Sidechain choices for a minibinder against a Thalassospira biotin/lipoyl-containing protein

The target is a biotin/lipoyl-containing protein from an unclassified Thalassospira.

Target sequence: MNQRGGTYNVNMPNFGNLGTYSVVEIFVQPGQVVAVEQPLLTVEANKTSSEVSAPVQGVVGTIMVSVGDEVYSGACVMTINT

Starting binder: SSVRAVVKSEEEFRRLLEEQGFSEEDIEELIEAYREARREAEERGEDPNNIRVHIWVPPPVPGVPLAASPQSYTVTIGGRQYYRQLQ

All structures and binding changes here are computed predictions, not measurements.

Round 1. The starting binder is the first template, the design to beat. Its Thr74, on strand 3, hydrogen-bonds to target Gln32 and Gln38, while its loop residue Gln85 rests on target Val33 and bonds to that backbone. What's the likely effect of T74S with Q85N?

Prediction: Likely a gain in binding. Ser74 keeps Gln32 and trades Gln38 for the backbone of target Phe27, and Asn85 retains the Val33 contacts. Smaller polar side chains may fit more closely, though neither can take the credit alone. This pair becomes the template.

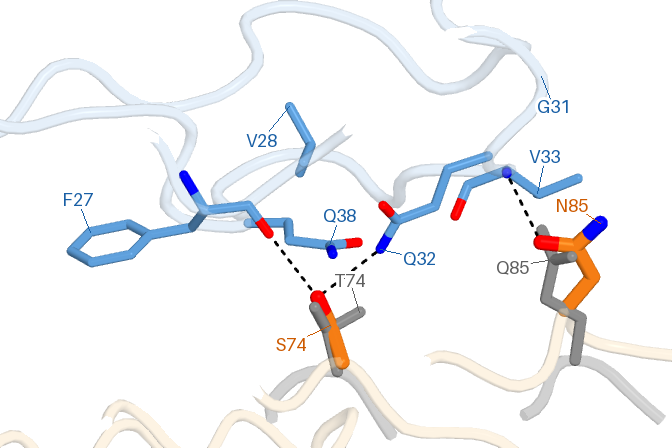
T74S and Q85N near target Phe27, Gln32, Val33 and Gln38, with old side chains gray, new ones orange and target residues blue. The close-ups each come from a single predicted structure, whose polar contacts are dashed; the text counts only contacts that most of the models share.

Round 2. On binder strand 2, Arg52 touches target Glu25, and His54 touches Phe27 and Pro39. Binder Thr76 bonds to the Phe27 backbone, and Tyr83 lies against target Gln29 and Gln32. Would swapping in R52Y, H54F, T76V and Y83T be an upgrade?

Prediction: No, a large downgrade, with no reliable bound arrangement. Valine lacks threonine's hydroxyl and Thr83 offers less surface than tyrosine, but any of the four could be responsible.

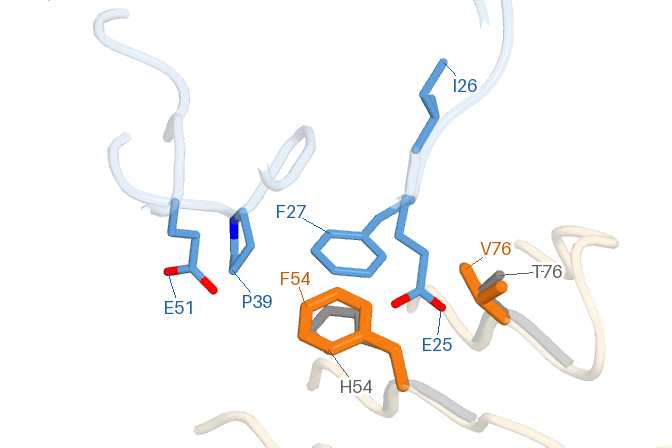
H54F and T76V, overlaid on the template's pose, near target Glu25, Phe27 and Pro39.

Round 3. Binder Ser74 bonds to target Phe27 and Gln32. Gln81, on strand 4, bonds to the target's Ile26 backbone and lies along Phe27, Val28 and Gln29. Binder Val75 and Tyr82 make no lasting target contact. Are S74L, V75F, Q81T and Y82F together a help, a hindrance or neither?

Prediction: A major hindrance, leaving the binder's placement uncertain. Leucine cannot make serine's side-chain hydrogen bonds, which is one possible cause among several.

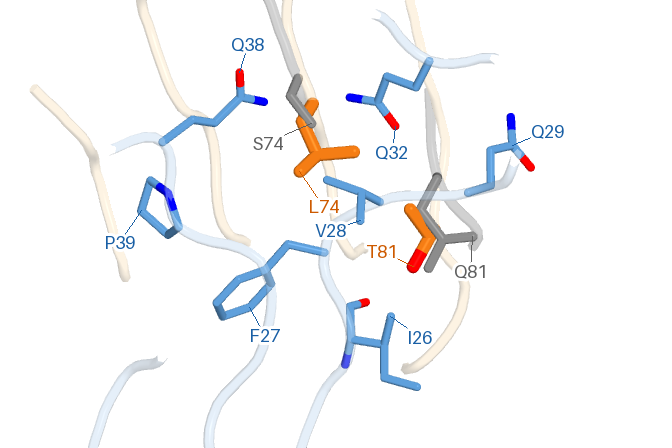
Q81T and S74L, overlaid on the template's pose, near target Phe27, Val28, Gln29 and Gln32.

Round 4. Binder His54, Thr76 and Gln81 all meet target Phe27, and Tyr83 covers target Gln29 and Gln32. What happens when the binder carries H54M, T76M, Q81W and Y83Q?

Prediction: Binding probably deteriorates sharply, and no convincing complex emerges. Tryptophan may crowd the target strand while Gln83 gives up aromatic packing, but the effects cannot be separated.

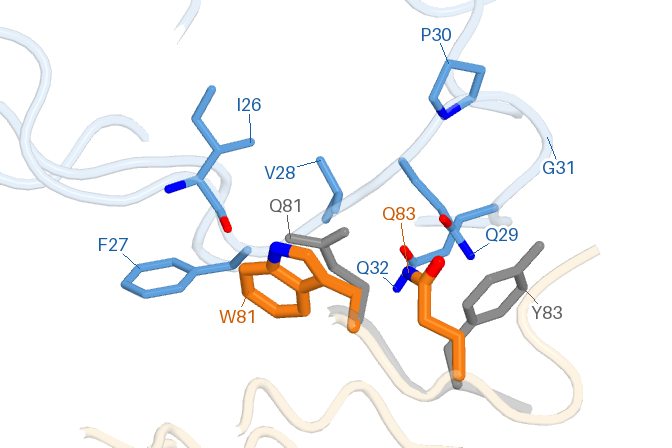
Q81W and Y83Q, overlaid on the template's pose, near target Phe27, Gln29 and Gln32.

Round 5. Binder His54 sits against target Phe27 and Pro39, and Asn85 holds the backbone of target Val33. Is the H54K, N85Q variant worth pursuing?

Prediction: No, it is expected to bind far worse and has no dependable pose. Lysine puts a charge beside nonpolar residues, and Gln85 undoes part of round 1. Either could hurt.

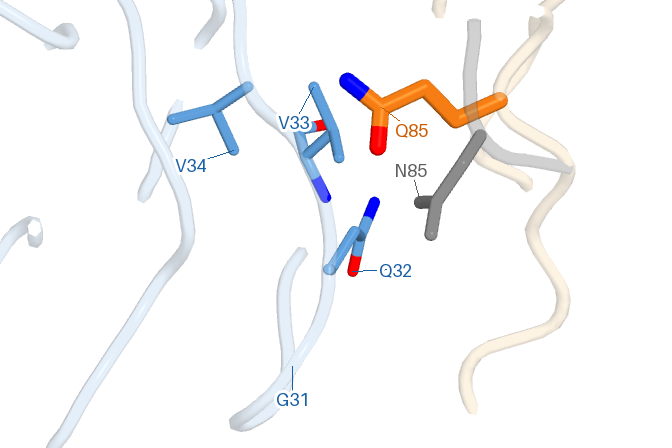
N85Q, overlaid on the template's pose, near target Gly31, Gln32 and Val33.

Round 6. Binder Ser74 and Gln81 bond to the target backbone at Phe27 and Ile26, respectively. Briefly: S74Y plus Q81E, and binding?

Prediction: Impairs it severely, with no trustworthy docking. Tyrosine may be too big for serine's place, and glutamate lacks the amide that can donate a hydrogen bond to a backbone carbonyl.

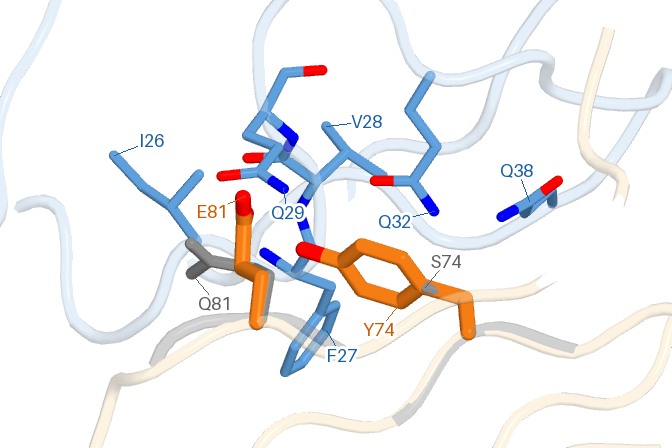
Q81E and S74Y, overlaid on the template's pose, near target Ile26, Phe27 and Gln32.

Round 7. Binder Gln81 reaches the target's Ile26 backbone across Phe27, Val28 and Gln29. What's the likely effect of Q81N alone?

Prediction: Likely a gain in binding. Asn81 bonds to the Phe27 backbone instead, still touches Phe27 and Val28, and adds a backbone hydrogen bond with Gln29. A shorter side chain may let binder strand 4 settle closer to the target. Q81N joins the template.

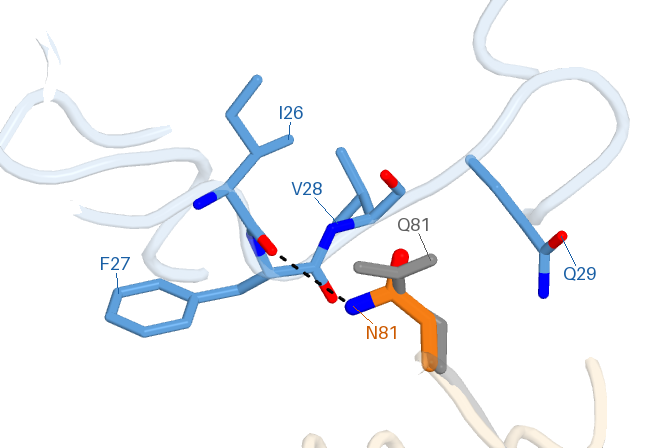
Q81N beside target Ile26, Phe27, Val28 and Gln29.

Round 8. In this template, binder Arg52 forms a salt bridge with target Glu25, and Ser74 bonds to target Phe27 and Gln32. Suppose someone swapped in R52L and S74A. Would that be an upgrade?

Prediction: No, a steep downgrade, and the pose is unresolved. Both substitutions remove polar groups that held the target. Alanine adds no bulk, so crowding at position 74 is an unlikely explanation.

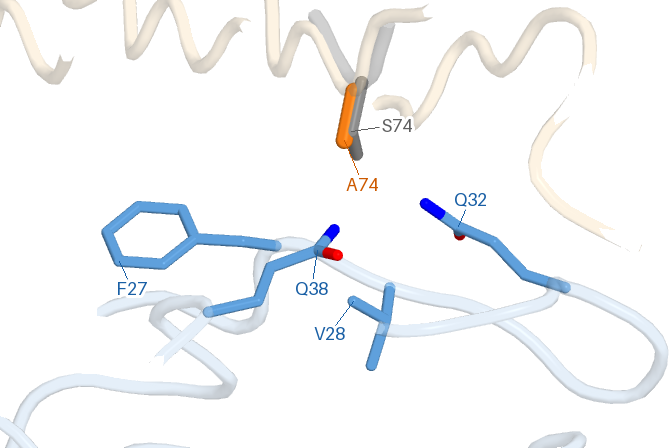
S74A, overlaid on the template's pose, near target Phe27 and Gln32.

Round 9. Binder Arg52 pairs with target Glu25, and Asn85 bonds to the target's Val33 backbone. What's the verdict on R52Q with N85Q: help, hindrance or neither?

Prediction: A large hindrance. Gln52 hydrogen-bonds to Glu25 but cannot form a salt bridge. Gln85 touches Val33 without the backbone bond, and neighboring binder Leu86 loses target Val33 and Ala35. The lost charge pair, a displaced loop or both may be to blame.

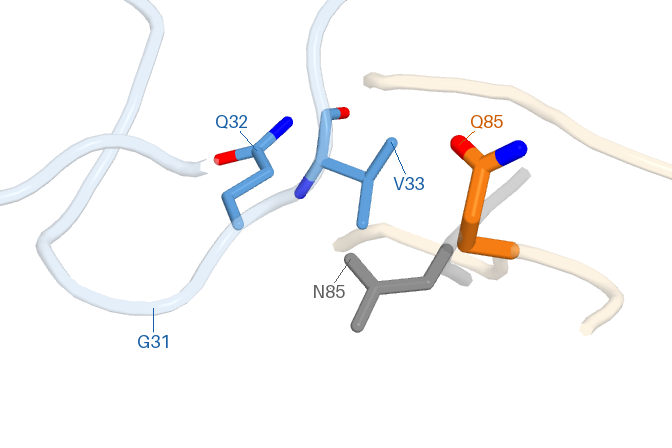
N85Q beside target Gly31, Gln32 and Val33.

Round 10. Binder Arg52 meets target Glu25, Ser74 and Tyr83 share target Gln32, and Asn85 holds target Val33. What happens with R52L, S74K, Y83E and N85R?

Prediction: Binding probably deteriorates greatly, with no credible placement. The variant removes a salt bridge and brings charges to neutral contact sites, and no single culprit can be picked out.

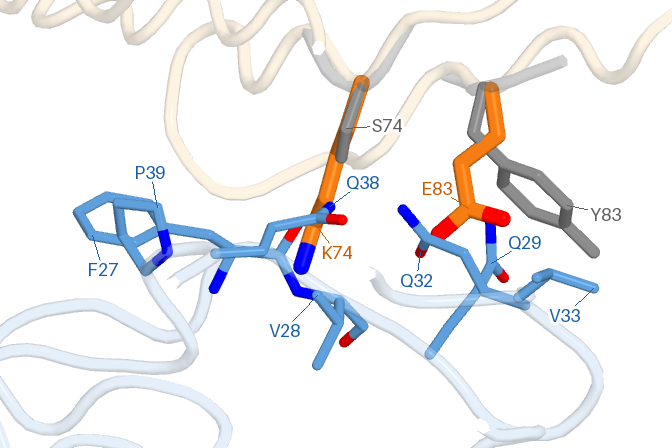
S74K and Y83E, overlaid on the template's pose, near target Phe27, Gln29 and Gln32.

Round 11. Binder His54 touches target Phe27 and Pro39. Is H54Q alone worth pursuing?

Prediction: Not for binding, which is modelled as about unchanged. Gln54 keeps Phe27 but leaves Pro39. Elsewhere, binder Thr76 gains packing on Phe27, Asn85 bonds to the target's Gly31 backbone, and Leu86 loses target Ala35. The histidine ring seems dispensable, but the template stays as it is.

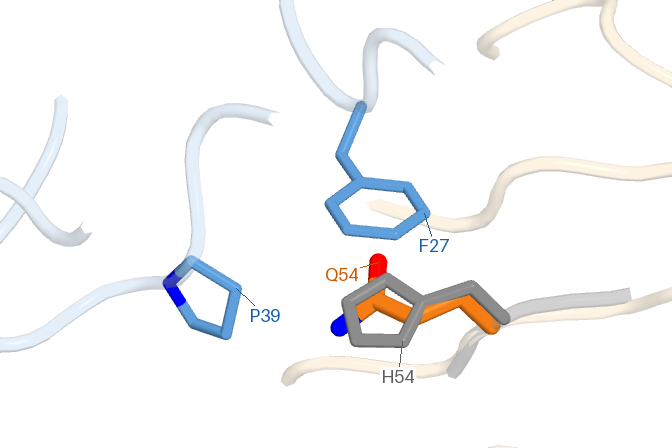
H54Q beside target Phe27 and Pro39.

Round 12. Binder Thr76, on strand 3, hydrogen-bonds to the backbone of target Phe27. Briefly: T76K and binding?

Prediction: Impairs it greatly, and the binder finds no reliable position. A long, charged side chain probably cannot replace a short hydroxyl-bearing one so near the target backbone.

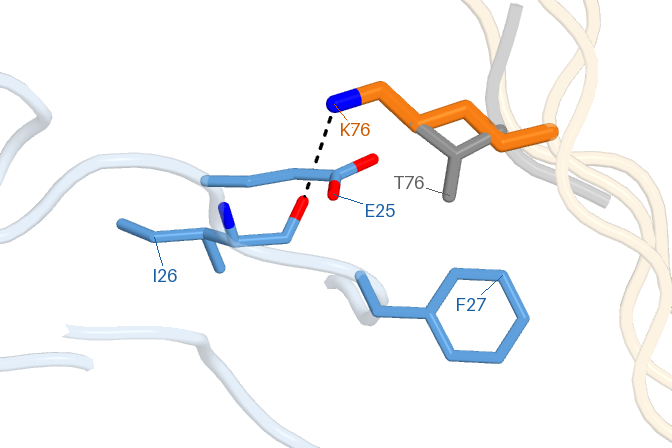
T76K, overlaid on the template's pose, near target Glu25, Ile26 and Phe27.

Round 13. The template still has Thr76 bonded to the target's Phe27 backbone. What's the likely effect of T76M?

Prediction: Likely a loss in binding, though milder than with lysine. Met76 lies against target Glu25 and Phe27 without the hydrogen bond. Binder Asn85 gains the Gly31 bond, but Arg52 loses its packing on Glu25, and Leu86 leaves target Val33 and Ala35. Extra length apparently disturbs the fit even without a charge.

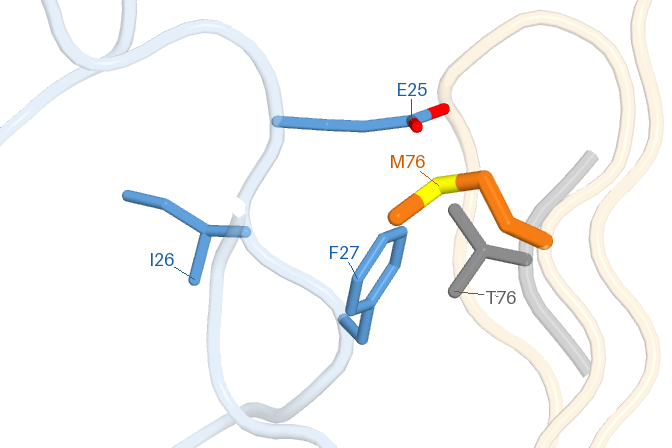
T76M beside target Glu25, Ile26 and Phe27.

Round 14. Binder Arg4, on strand 1, forms a salt bridge with target Glu51. Would swapping in R4K be an upgrade?

Prediction: No, more of a wash. Lys4 keeps the salt bridge and touches target Phe27, while binder Asn85 gains the Gly31 bond and Leu86 loses Ala35. Either positive side chain seems to serve, and the template keeps arginine.

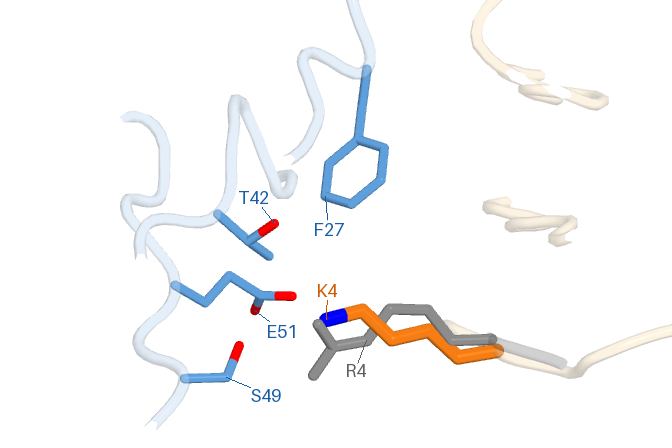
R4K beside target Phe27 and Glu51.

Round 15. Binder Ala33, in helix 2, and loop residue Ser72 have no steady target contacts. His54 touches target Phe27 and Pro39, and Asn81 runs along target Phe27, Val28 and Gln29. Are A33H, H54Q, S72P and N81I together a help, a hindrance or neither?

Prediction: A help. Ile81 gives up asparagine's hydrogen bonds but packs against Phe27, Val28 and Gln29, and Gln54 keeps Phe27. Binder His33 and Pro72 stay clear of the target. Asn85 gains the Gly31 bond, but that also appeared in variants that did not improve. Since H54Q alone was neutral, nonpolar packing by Ile81 or a loop stiffened by Pro72 may contribute, though neither is isolated. All four enter the template.

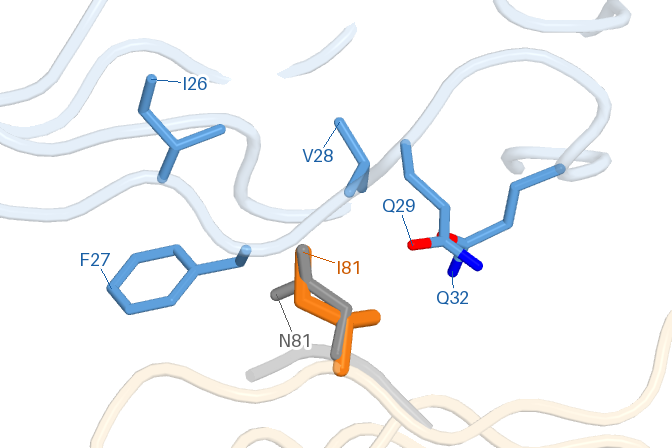
N81I beside target Phe27, Val28 and Gln29.

Round 16. Binder Arg4 now touches target Phe27 and pairs with Glu51, while Ser74 bonds to target Phe27 and Gln32. What happens when the binder carries R4E and S74G?

Prediction: Binding probably deteriorates badly, with no dependable complex. Glu4 would face the like charge of Glu51, and glycine removes serine's hydroxyl and may loosen the strand.

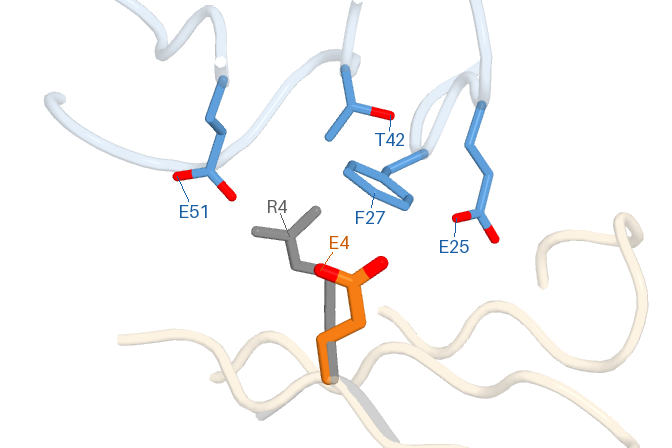
R4E, overlaid on the template's pose, near target Phe27 and Glu51.

The best design is the round 15 template, which differs from the start by A33H, H54Q, S72P, T74S, Q81I and Q85N. It is predicted to bind far better than the starting binder, with a confidently modelled interface.

Final binder: SSVRAVVKSEEEFRRLLEEQGFSEEDIEELIEHYREARREAEERGEDPNNIRVQIWVPPPVPGVPLAASPQPYSVTIGGRIYYRNLQ

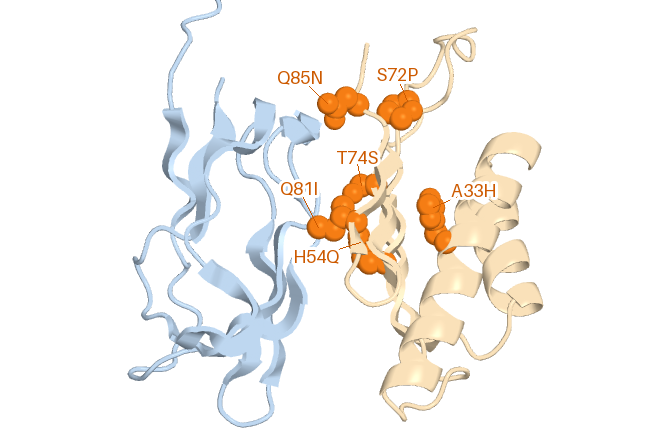
The final complex, with the target pale blue, the binder pale orange and the side chains that differ from the start as orange spheres.

The predictions favor a binder that covers target Phe27 and follows the target chain through Val33. They favor serine at binder position 74, bonding to the Phe27 backbone and Gln32, and asparagine at 85, bonding to the Gly31 and Val33 backbones. Position 81 does well with a compact side chain, asparagine or, in the best design, isoleucine. Position 54 accepts histidine or glutamine against Phe27. Threonine is preferred at 76, although it has no steady contact in the final model.

Around this core, the favored designs keep arginine or lysine at binder position 4 for target Glu51, and Arg52 beside target Glu25. Binder Tyr83 covers target Gln29 and Gln32, Trp56 meets target Gln38 and Pro39, and Leu86 rests on target Val33, though the last two were never varied.

The clearest thing to avoid is a long side chain at binder position 76. On weaker evidence from combined substitutions, the predictions also disfavor bulk or loss of the hydroxyl at 74, longer residues at 85, replacing Tyr83, and removing the positive charges that face the target's glutamates.